A nanobody against a NUDIX hydrolase-like protein

Let's begin with an arginine. It sits on a strand of our target, a NUDIX hydrolase-like protein from Pseudomonadota, and offers a binder a positive charge, hydrogen bond donors and a long stem to lie against. Our binder is a 120-residue nanobody. Every structure here is predicted, and every change in binding is computed from those structures, not measured.

Here is the target: MNIWRPRQNIEVKALGLVWRDGLLLASEICRDDGTVDGVRPLGGRVEFGETWCDALVREFREELGVVVEVVGTPMVLENIYMHQGMVGHEVAFVCDVTFPADAYVSEGPIEYFEDNGDKCLARWYDVAQLDCGALELYPTGLKTQLRERSQST

And here is the starting nanobody: EVQLVESGGRLVRTGGSLRLSCAASGLILKNVYMSWFRQAPGKEREVVADILWSIGLTWHADFVKGRFTISRDNAKNTVYLQMNSLKPEDTAVYYCARGLGPGSDGPDHWGQGTQVTVSS

Predicted structure:
Amino acid sequence: MNIWRPRQNIEVKALGLVWRDGLLLASEICRDDGTVDGVRPLGGRVEFGETWCDALVREFREELGVVVEVVGTPMVLENIYMHQGMVGHEVAFVCDVTFPADAYVSEGPIEYFEDNGDKCLARWYDVAQLDCGALELYPTGLKTQLRERSQST
Amino acid sequence: EVQLVESGGRLVRTGGSLRLSCAASGLILKNVYMSWFRQAPGKEREVVADILWSIGLTWHADFVKGRFTISRDNAKNTVYLQMNSLKPEDTAVYYCARGLGPGSDGPDHWGQGTQVTVSS
Repeated sequence: MNIWRPRQNIEVKALGLVWRDGLLLASEICRDDGTVDGVRPLGGRVEFGETWCDALVREFREELGVVVEVVGTPMVLENIYMHQGMVGHEVAFVCDVTFPADAYVSEGPIEYFEDNGDKCLARWYDVAQLDCGALELYPTGLKTQLRERSQST
Repeated sequence: EVQLVESGGRLVRTGGSLRLSCAASGLILKNVYMSWFRQAPGKEREVVADILWSIGLTWHADFVKGRFTISRDNAKNTVYLQMNSLKPEDTAVYYCARGLGPGSDGPDHWGQGTQVTVSS
């Protein structure tokens, strides 16, 4: 089992919201014992000298081998959180992205690897089932922002 | 200690139906996957379906999609595989397994298996 801990700095993240039939593509976050703690949209760290938009496109290409289109304007979430006894701190740009029409058309889980070699698993989740006491949606507050966005239209 | 006990395997005719059960004891299933695998003689073991216990999210392999359905009963700590429209190529030993999240190399616990035989 790979063990992850938050970095001890403030990180800027870019996260892509990929939707299919009302389901959100999200990657699993595991506890140290390997059980699933929650899920988060795919993406990664914005590197020095890189815009958040370019980071999104780069991360999806590196991790899933797809060229995404970034759609609209981002939500911005400030997230200070606890993971396995360590405090993490990030500012996340969260934006809709679209896949090419023929990418990942099957509904099966998507395995991929992060830069550090960690194996990751993404699936299509019903957001309504998240943050209900079983499986969390990260970053914290994302479900609320998504609900408010859909209600204001 | 995890104990996984499959049951329900038997001989059925082509086009028939069968329900497999897997009772899990000595473990908490929240936030783990439960899976069905199968292995035909001389072939590699292959995943048939899985379910993320906490929210009931399921997945089925393409070769069984529309015919097999994985489900679970929280109160009984039991996972099921409903098998419909059975074909001779579905003949195999079916295994129940517990899996962890990404980064694992597969299930950490296996049942002993139950034989399913589909006759012409």

Numbering is sequential along each chain, with no antibody scheme. The arginine is target R123, and it meets the binder's Y33, D50 and L57. Nearby, CDR1 and CDR3 hydrogen bond to a target loop at V36 and G34, while CDR2 covers target Y125, Q129 and L135. Each step makes one or more swaps in the running best.

Our first step is P102L in CDR3, where the proline rests against target E28, C30, C120 and L121. P102L versus the running best: far stronger predicted binding. The leucine contacts E28 and L121, and its backbone hydrogen bonds to E28. It probably suits this spot by staying nonpolar while supplying the backbone NH that proline lacks. We carry it forward.

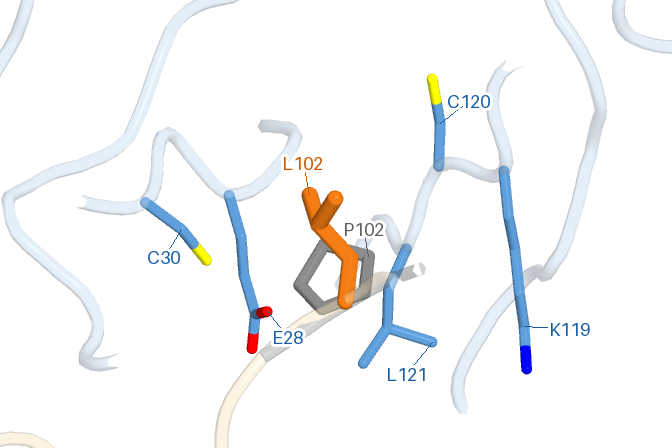
P102L beside target E28, C30, K119, C120 and L121, with the old side chain gray, the new one orange and the target's residues blue. Throughout, dashed lines are the polar contacts of just the one model drawn; the description keeps to bonds found in a majority of the models.

Next comes S54M in CDR2, where the serine only grazes target A134 and L135. After S54M, the predicted affinity is lower. The methionine does settle against A134, so the contacts don't explain the loss. We keep the serine.

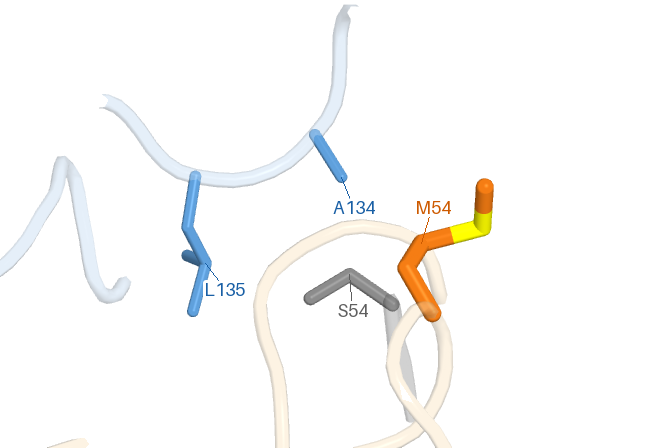
S54M beside target A134 and L135.

Now take Y33D/W59S/L102F. In CDR1, Y33 lies against target E28 and R123 and hydrogen bonds to both. W59 in CDR2 covers target P109, and L102 meets target E28 and L121. Carrying these swaps, the binder is predicted to bind far worse than the running best. It has no reliable placement, so we can't read new contacts. An acid beside E28 is a plausible problem, but any of the three could contribute.

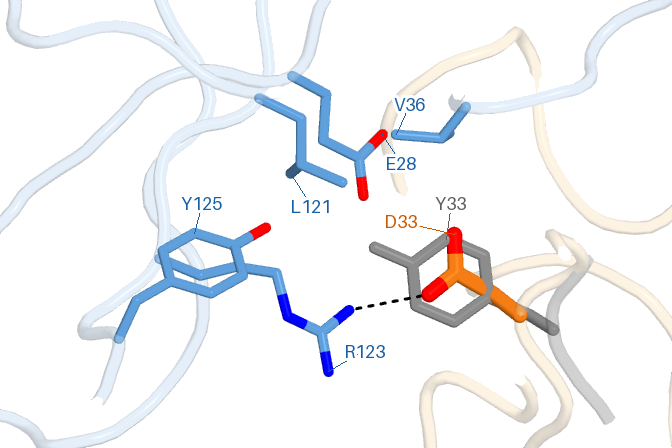
Y33D among target E28, V36, L121, R123 and Y125.

N31Q/V32W/Y33E rewrites a stretch of CDR1. N31 pairs backbones with target V36, V32 brushes target T35, and Y33 holds target E28 and R123. Compared with the running best, this set produces much looser modelled binding. The pose is uncertain. Added bulk beside the target loop could interfere, as could charge repulsion from E28, and we keep none of it.

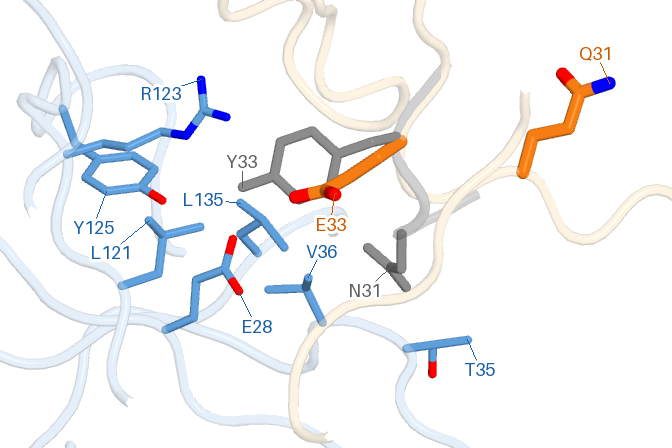
Y33E and N31Q, laid onto the earlier pose, near target E28, T35, V36 and R123.

Then we have L102D alone, replacing the leucine that touches target E28 and L121. L102D is predicted to be highly unfavorable for binding, and no convincing complex emerges. Aspartate has a backbone NH too, so that feature seems insufficient. A negative side chain probably fits poorly between a glutamate and nonpolar neighbors. Leucine stays.

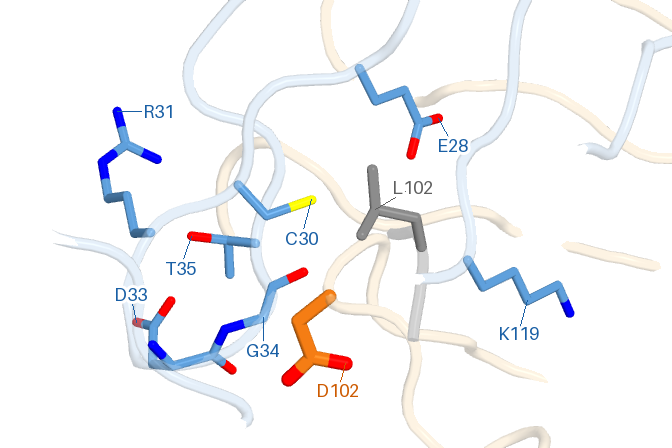
L102D, laid onto the earlier pose, near target E28, C30, D33 and K119.

K30N changes a CDR1 lysine that, in the running best, just reaches target G133 and A134. Computationally, the binder carrying K30N binds unfavorably compared with the running best. The asparagine makes only a glancing contact with target T35. Lysine's length or charge may help, though such light contacts explain little. We keep K30.

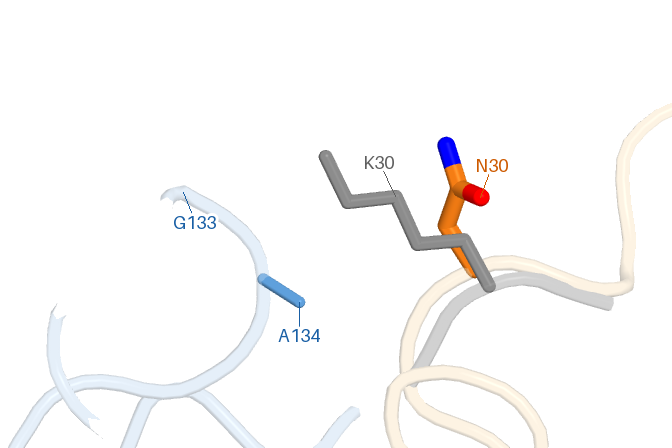
K30N beside target G133 and A134.

Y33R/W59G/G101M involves all three CDRs. Y33 engages target E28 and R123, W59 lies on target P109, and G101 makes a backbone hydrogen bond with target G34. This trio versus the running best: far weaker in the prediction, with no dependable pose. Arginine might repel R123, glycine removes an aromatic surface, and methionine might crowd the target loop. We can't separate those effects.

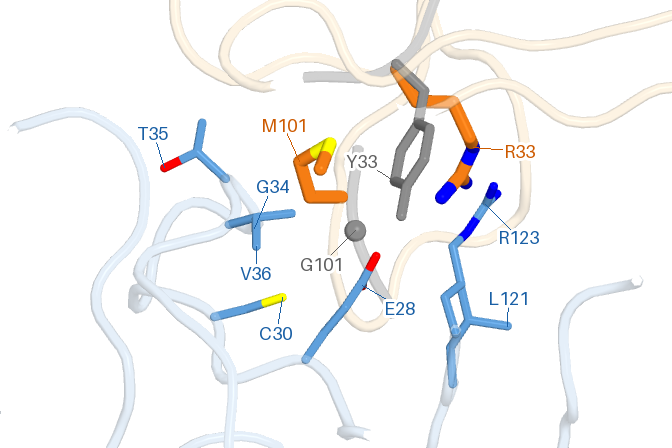
Y33R and G101M, laid onto the earlier pose, near target E28, G34, T35 and R123.

Consider Y33Q/L57A/L100T. Along with that same tyrosine, it replaces CDR2's L57, which leans on target R123 and Y125, and CDR3's L100, which sits against target G34. After these swaps, the expected affinity is much lower. The binding geometry is unresolved. All three give up nonpolar surface, two of them around R123, which may account for the drop. The running best still carries only P102L.

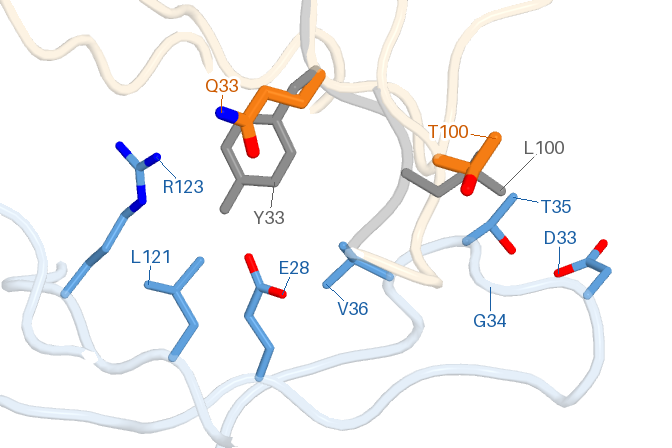
Y33Q and L100T, laid onto the earlier pose, near target E28, G34, T35 and R123.

G106N changes a CDR3 glycine with no consistent target contact. Carrying G106N, the binder is predicted to bind better than the running best. The asparagine makes no lasting contact either, but other residues shift. Binder L102 now touches target K119, and binder D105 forms a salt bridge with that lysine, while coming near the like charge of target E111. Y33 loses its hydrogen bond to target R123. The benefit looks indirect, perhaps through the shape of CDR3, and we carry G106N forward.

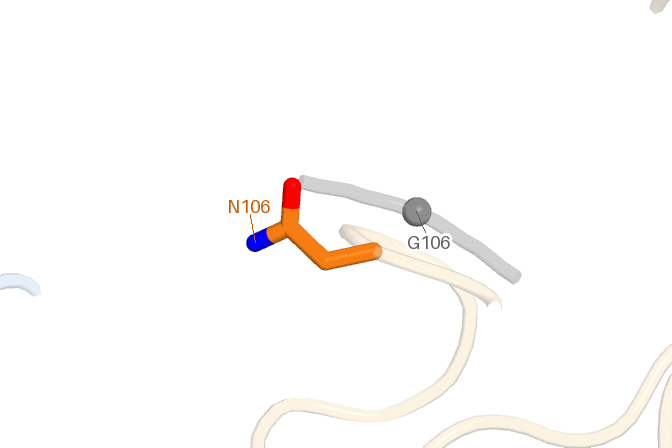
G106N, with no target residue close enough to be drawn.

On to N31Y/L52Y/I55T. N31 hydrogen bonds to the backbone of target V36. In CDR2, L52 touches target L135, while I55 nestles against target Y125, Q129 and L135, with a backbone hydrogen bond to Q129. Compared with the running best, these swaps produce far looser predicted binding. No trustworthy pose results. Two tyrosines may be too bulky, and threonine may be too polar for the patch around L135. We drop all three.

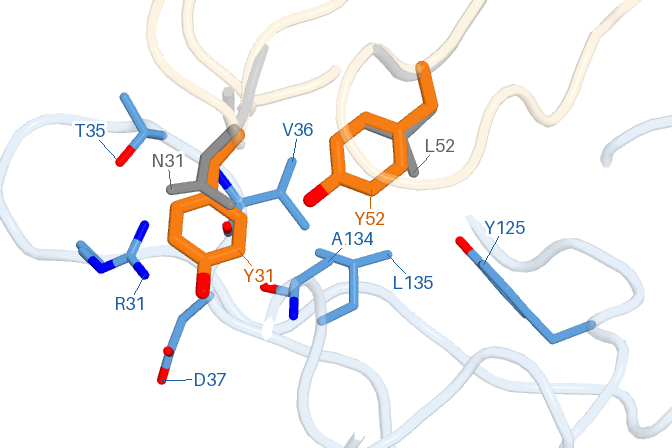
N31Y and L52Y, laid onto the earlier pose, near target V36, Y125, A134 and L135.

S104P replaces a CDR3 serine that has no stable contact with the target. S104P is about neutral for computed binding. The proline also stays clear. Binder Y33 regains its bond to target R123, and L102 gains contact with target C30 and a backbone bond to target K119. Meanwhile L100 and L102 let go of target T35 and L121, respectively. The gains and losses may cancel, and the running best is unchanged.

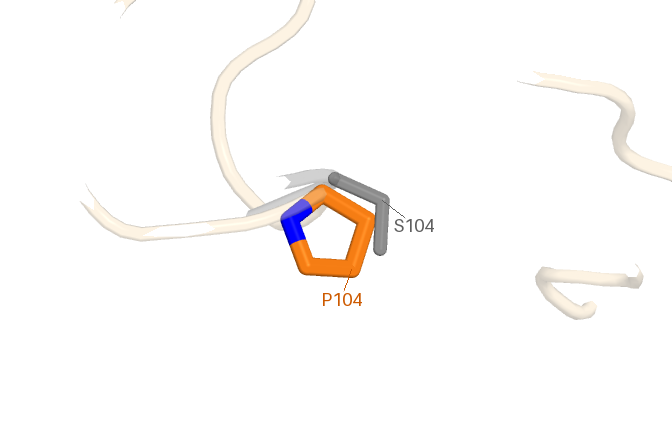
S104P, with no target residue near enough to be drawn.

Now Y33Q by itself. In the running best, the tyrosine hydrogen bonds to target E28 and lies against both E28 and R123. Computationally, the binder carrying Y33Q compares very unfavorably with the running best, and it can't be placed with confidence. This time we can assign the loss to one position. Glutamine can make hydrogen bonds, so what's missing is probably the ring's flat surface and rigid reach. Tyrosine stays.

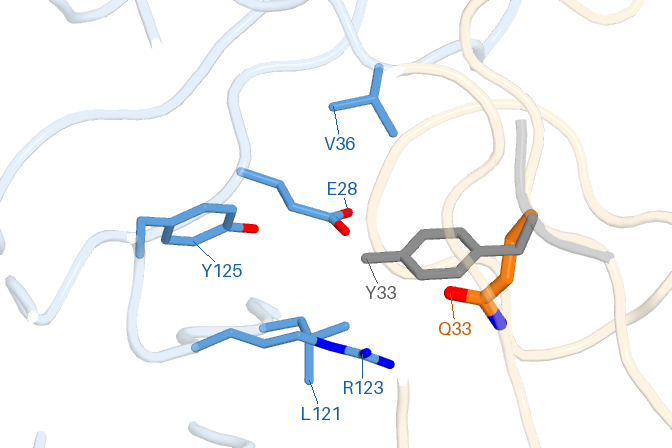
Y33Q, laid onto the earlier pose, among target E28, V36, L121, R123 and Y125.

G99S alters another CDR3 glycine with no regular partner on the target. G99S versus the running best: roughly equivalent, as modelled. The serine finds no partner either. There seems to be room for a small side chain but nothing to gain, so we keep glycine.

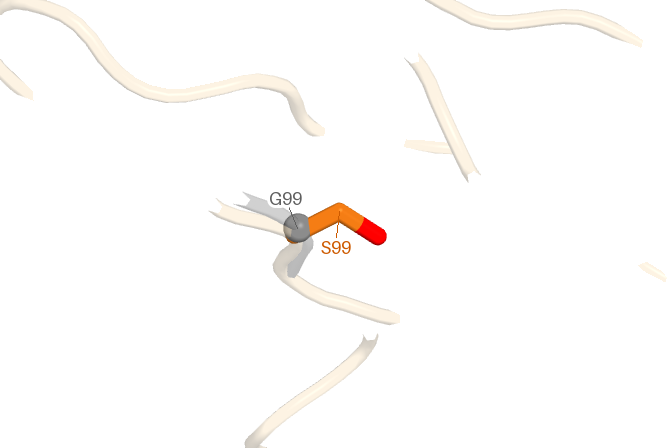
G99S, with no target residue within drawing range.

Next is I55V/L102P/D105P. I55 covers target Y125, Q129 and L135. L102 bonds through its backbone to target E28 and touches target K119, C120 and L121, and D105 pairs with K119. After these swaps, the computed affinity is far lower, and the pose is in doubt. Restoring P102 reverses our earlier gain and probably contributes, but the shorter valine and the removal of the aspartate's charge could matter too. None is kept.

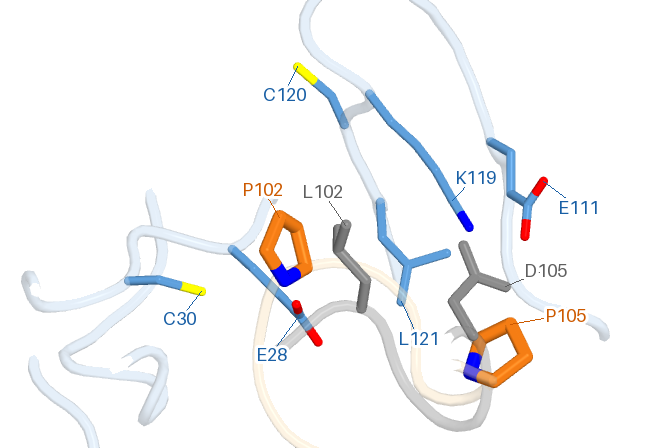
L102P and D105P near target E28, C30, E111, K119, C120 and L121.

In I28D/G103Y/S104P, neither I28 in CDR1 nor S104 holds a target contact, and G103 in CDR3 only skims target E28, L121 and R123. Carrying these swaps, the binder is expected to bind better than the running best. Y103 lies against target K119 and P104 against L121, while binder D28 stays off the interface. Elsewhere we see much the same shifts as with S104P alone, including the restored bond from Y33 to R123.

Since S104P alone is about neutral, the gain presumably needs at least one of its companions. A tyrosine ring along the lysine's stem is an attractive explanation, but no variant isolates it. All three swaps go forward.

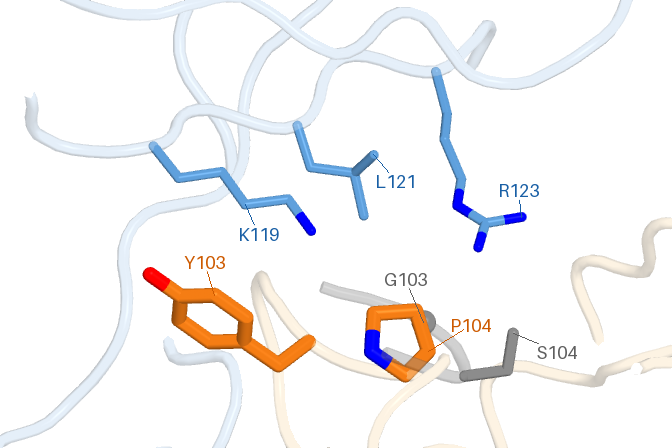
G103Y and S104P, with the old binder laid onto the new pose, beside target K119, L121 and R123.

N31S shortens the CDR1 asparagine that touches target V36 and bonds to its backbone through both main chain and side chain. Compared with the running best, N31S produces about equivalent predicted binding. The serine keeps the backbone pairing, touches target T35 and hydrogen bonds to target R31. Binder S54 gains contact with target A134, while K30 loses its bond to target G133. One small polar residue apparently stands in for another. We stay with asparagine.

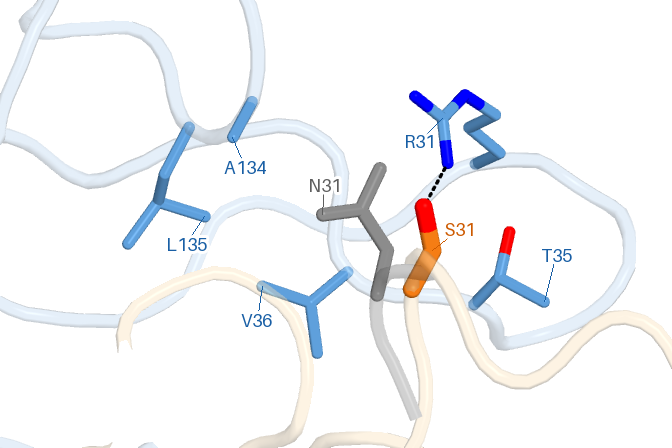
N31S among target R31, T35, V36, A134 and L135.

Take Y33T/S54R/L102A. Y33 holds target E28 and R123, and S54 brushes target A134 and L135. L102 now rests on target C30 and C120, with backbone bonds to E28 and K119. The combination is strongly unfavorable for modelled binding and yields no clear pose. Shrinking two well-packed side chains probably leaves gaps, and the arginine may add a cost of its own. We set it aside.

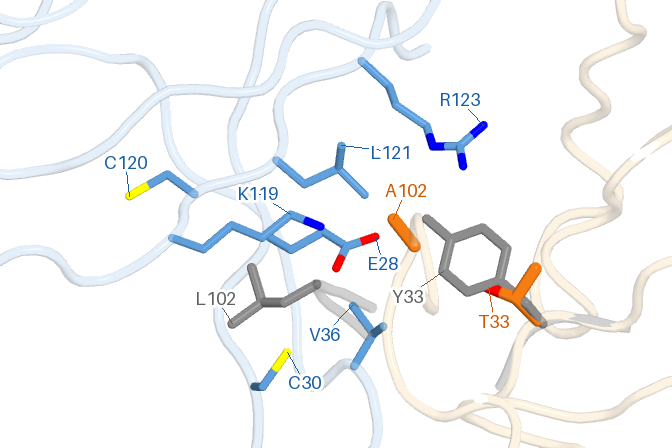
L102A and Y33T, laid onto the earlier pose, near target E28, C30, C120 and R123.

Y33F/I55G/Y103G removes the hydroxyl that bonds to target E28 and R123, the isoleucine on target Y125, Q129 and L135, and the ring on target K119. Computationally, this binder binds very unfavorably compared with the running best, with no credible placement. The two glycines give up packing and may loosen their loops, so we can't tell what the hydroxyl alone is worth.

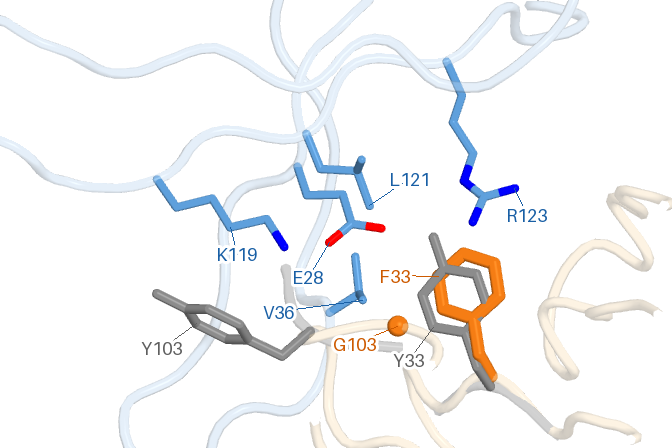
Y33F and Y103G, laid onto the earlier pose, near target E28, V36, K119, L121 and R123.

That leaves I28D/P102L/G103Y/S104P/G106N as the best design overall. Its interface is confidently modelled, and it is predicted to bind far better than the start.

Here is its sequence: EVQLVESGGRLVRTGGSLRLSCAASGLDLKNVYMSWFRQAPGKEREVVADILWSIGLTWHADFVKGRFTISRDNAKNTVYLQMNSLKPEDTAVYYCARGLGLYPDNPDHWGQGTQVTVSS

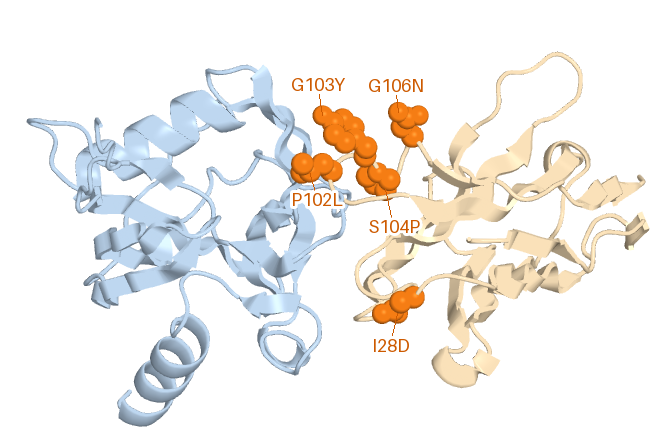
The whole final complex, with the target pale blue, the binder pale orange and the side chains that differ from the start as orange spheres.

So what does this target want? The predictions favor tyrosine at binder position 33, against target E28 and R123, and leucine at 102, with a nonpolar side chain near the target's cysteines and a backbone free to hydrogen bond. Single swaps support these two most clearly. The predictions also favor asparagine at 106, probably for loop shape, and the group D28, Y103 and P104, whose two rings cover target K119 and L121.

Around that core, the favored design keeps the acids D50 and D105 opposite target R123 and K119, the nonpolar I55 and L57 around target Y125, W59 on target P109, and backbone bonds from positions 31 and 101 to the target loop. Their separate contributions remain untested, though asparagine and serine do about equally well at 31.

As for what to avoid in the binder, the predictions argue against glutamine at 33, aspartate or proline at 102, methionine at 54 and asparagine in place of K30. Every combination that replaces Y33 or L102 also fares far worse, so the modelled advice is to hold those two in place and vary the CDR3 residues nearby.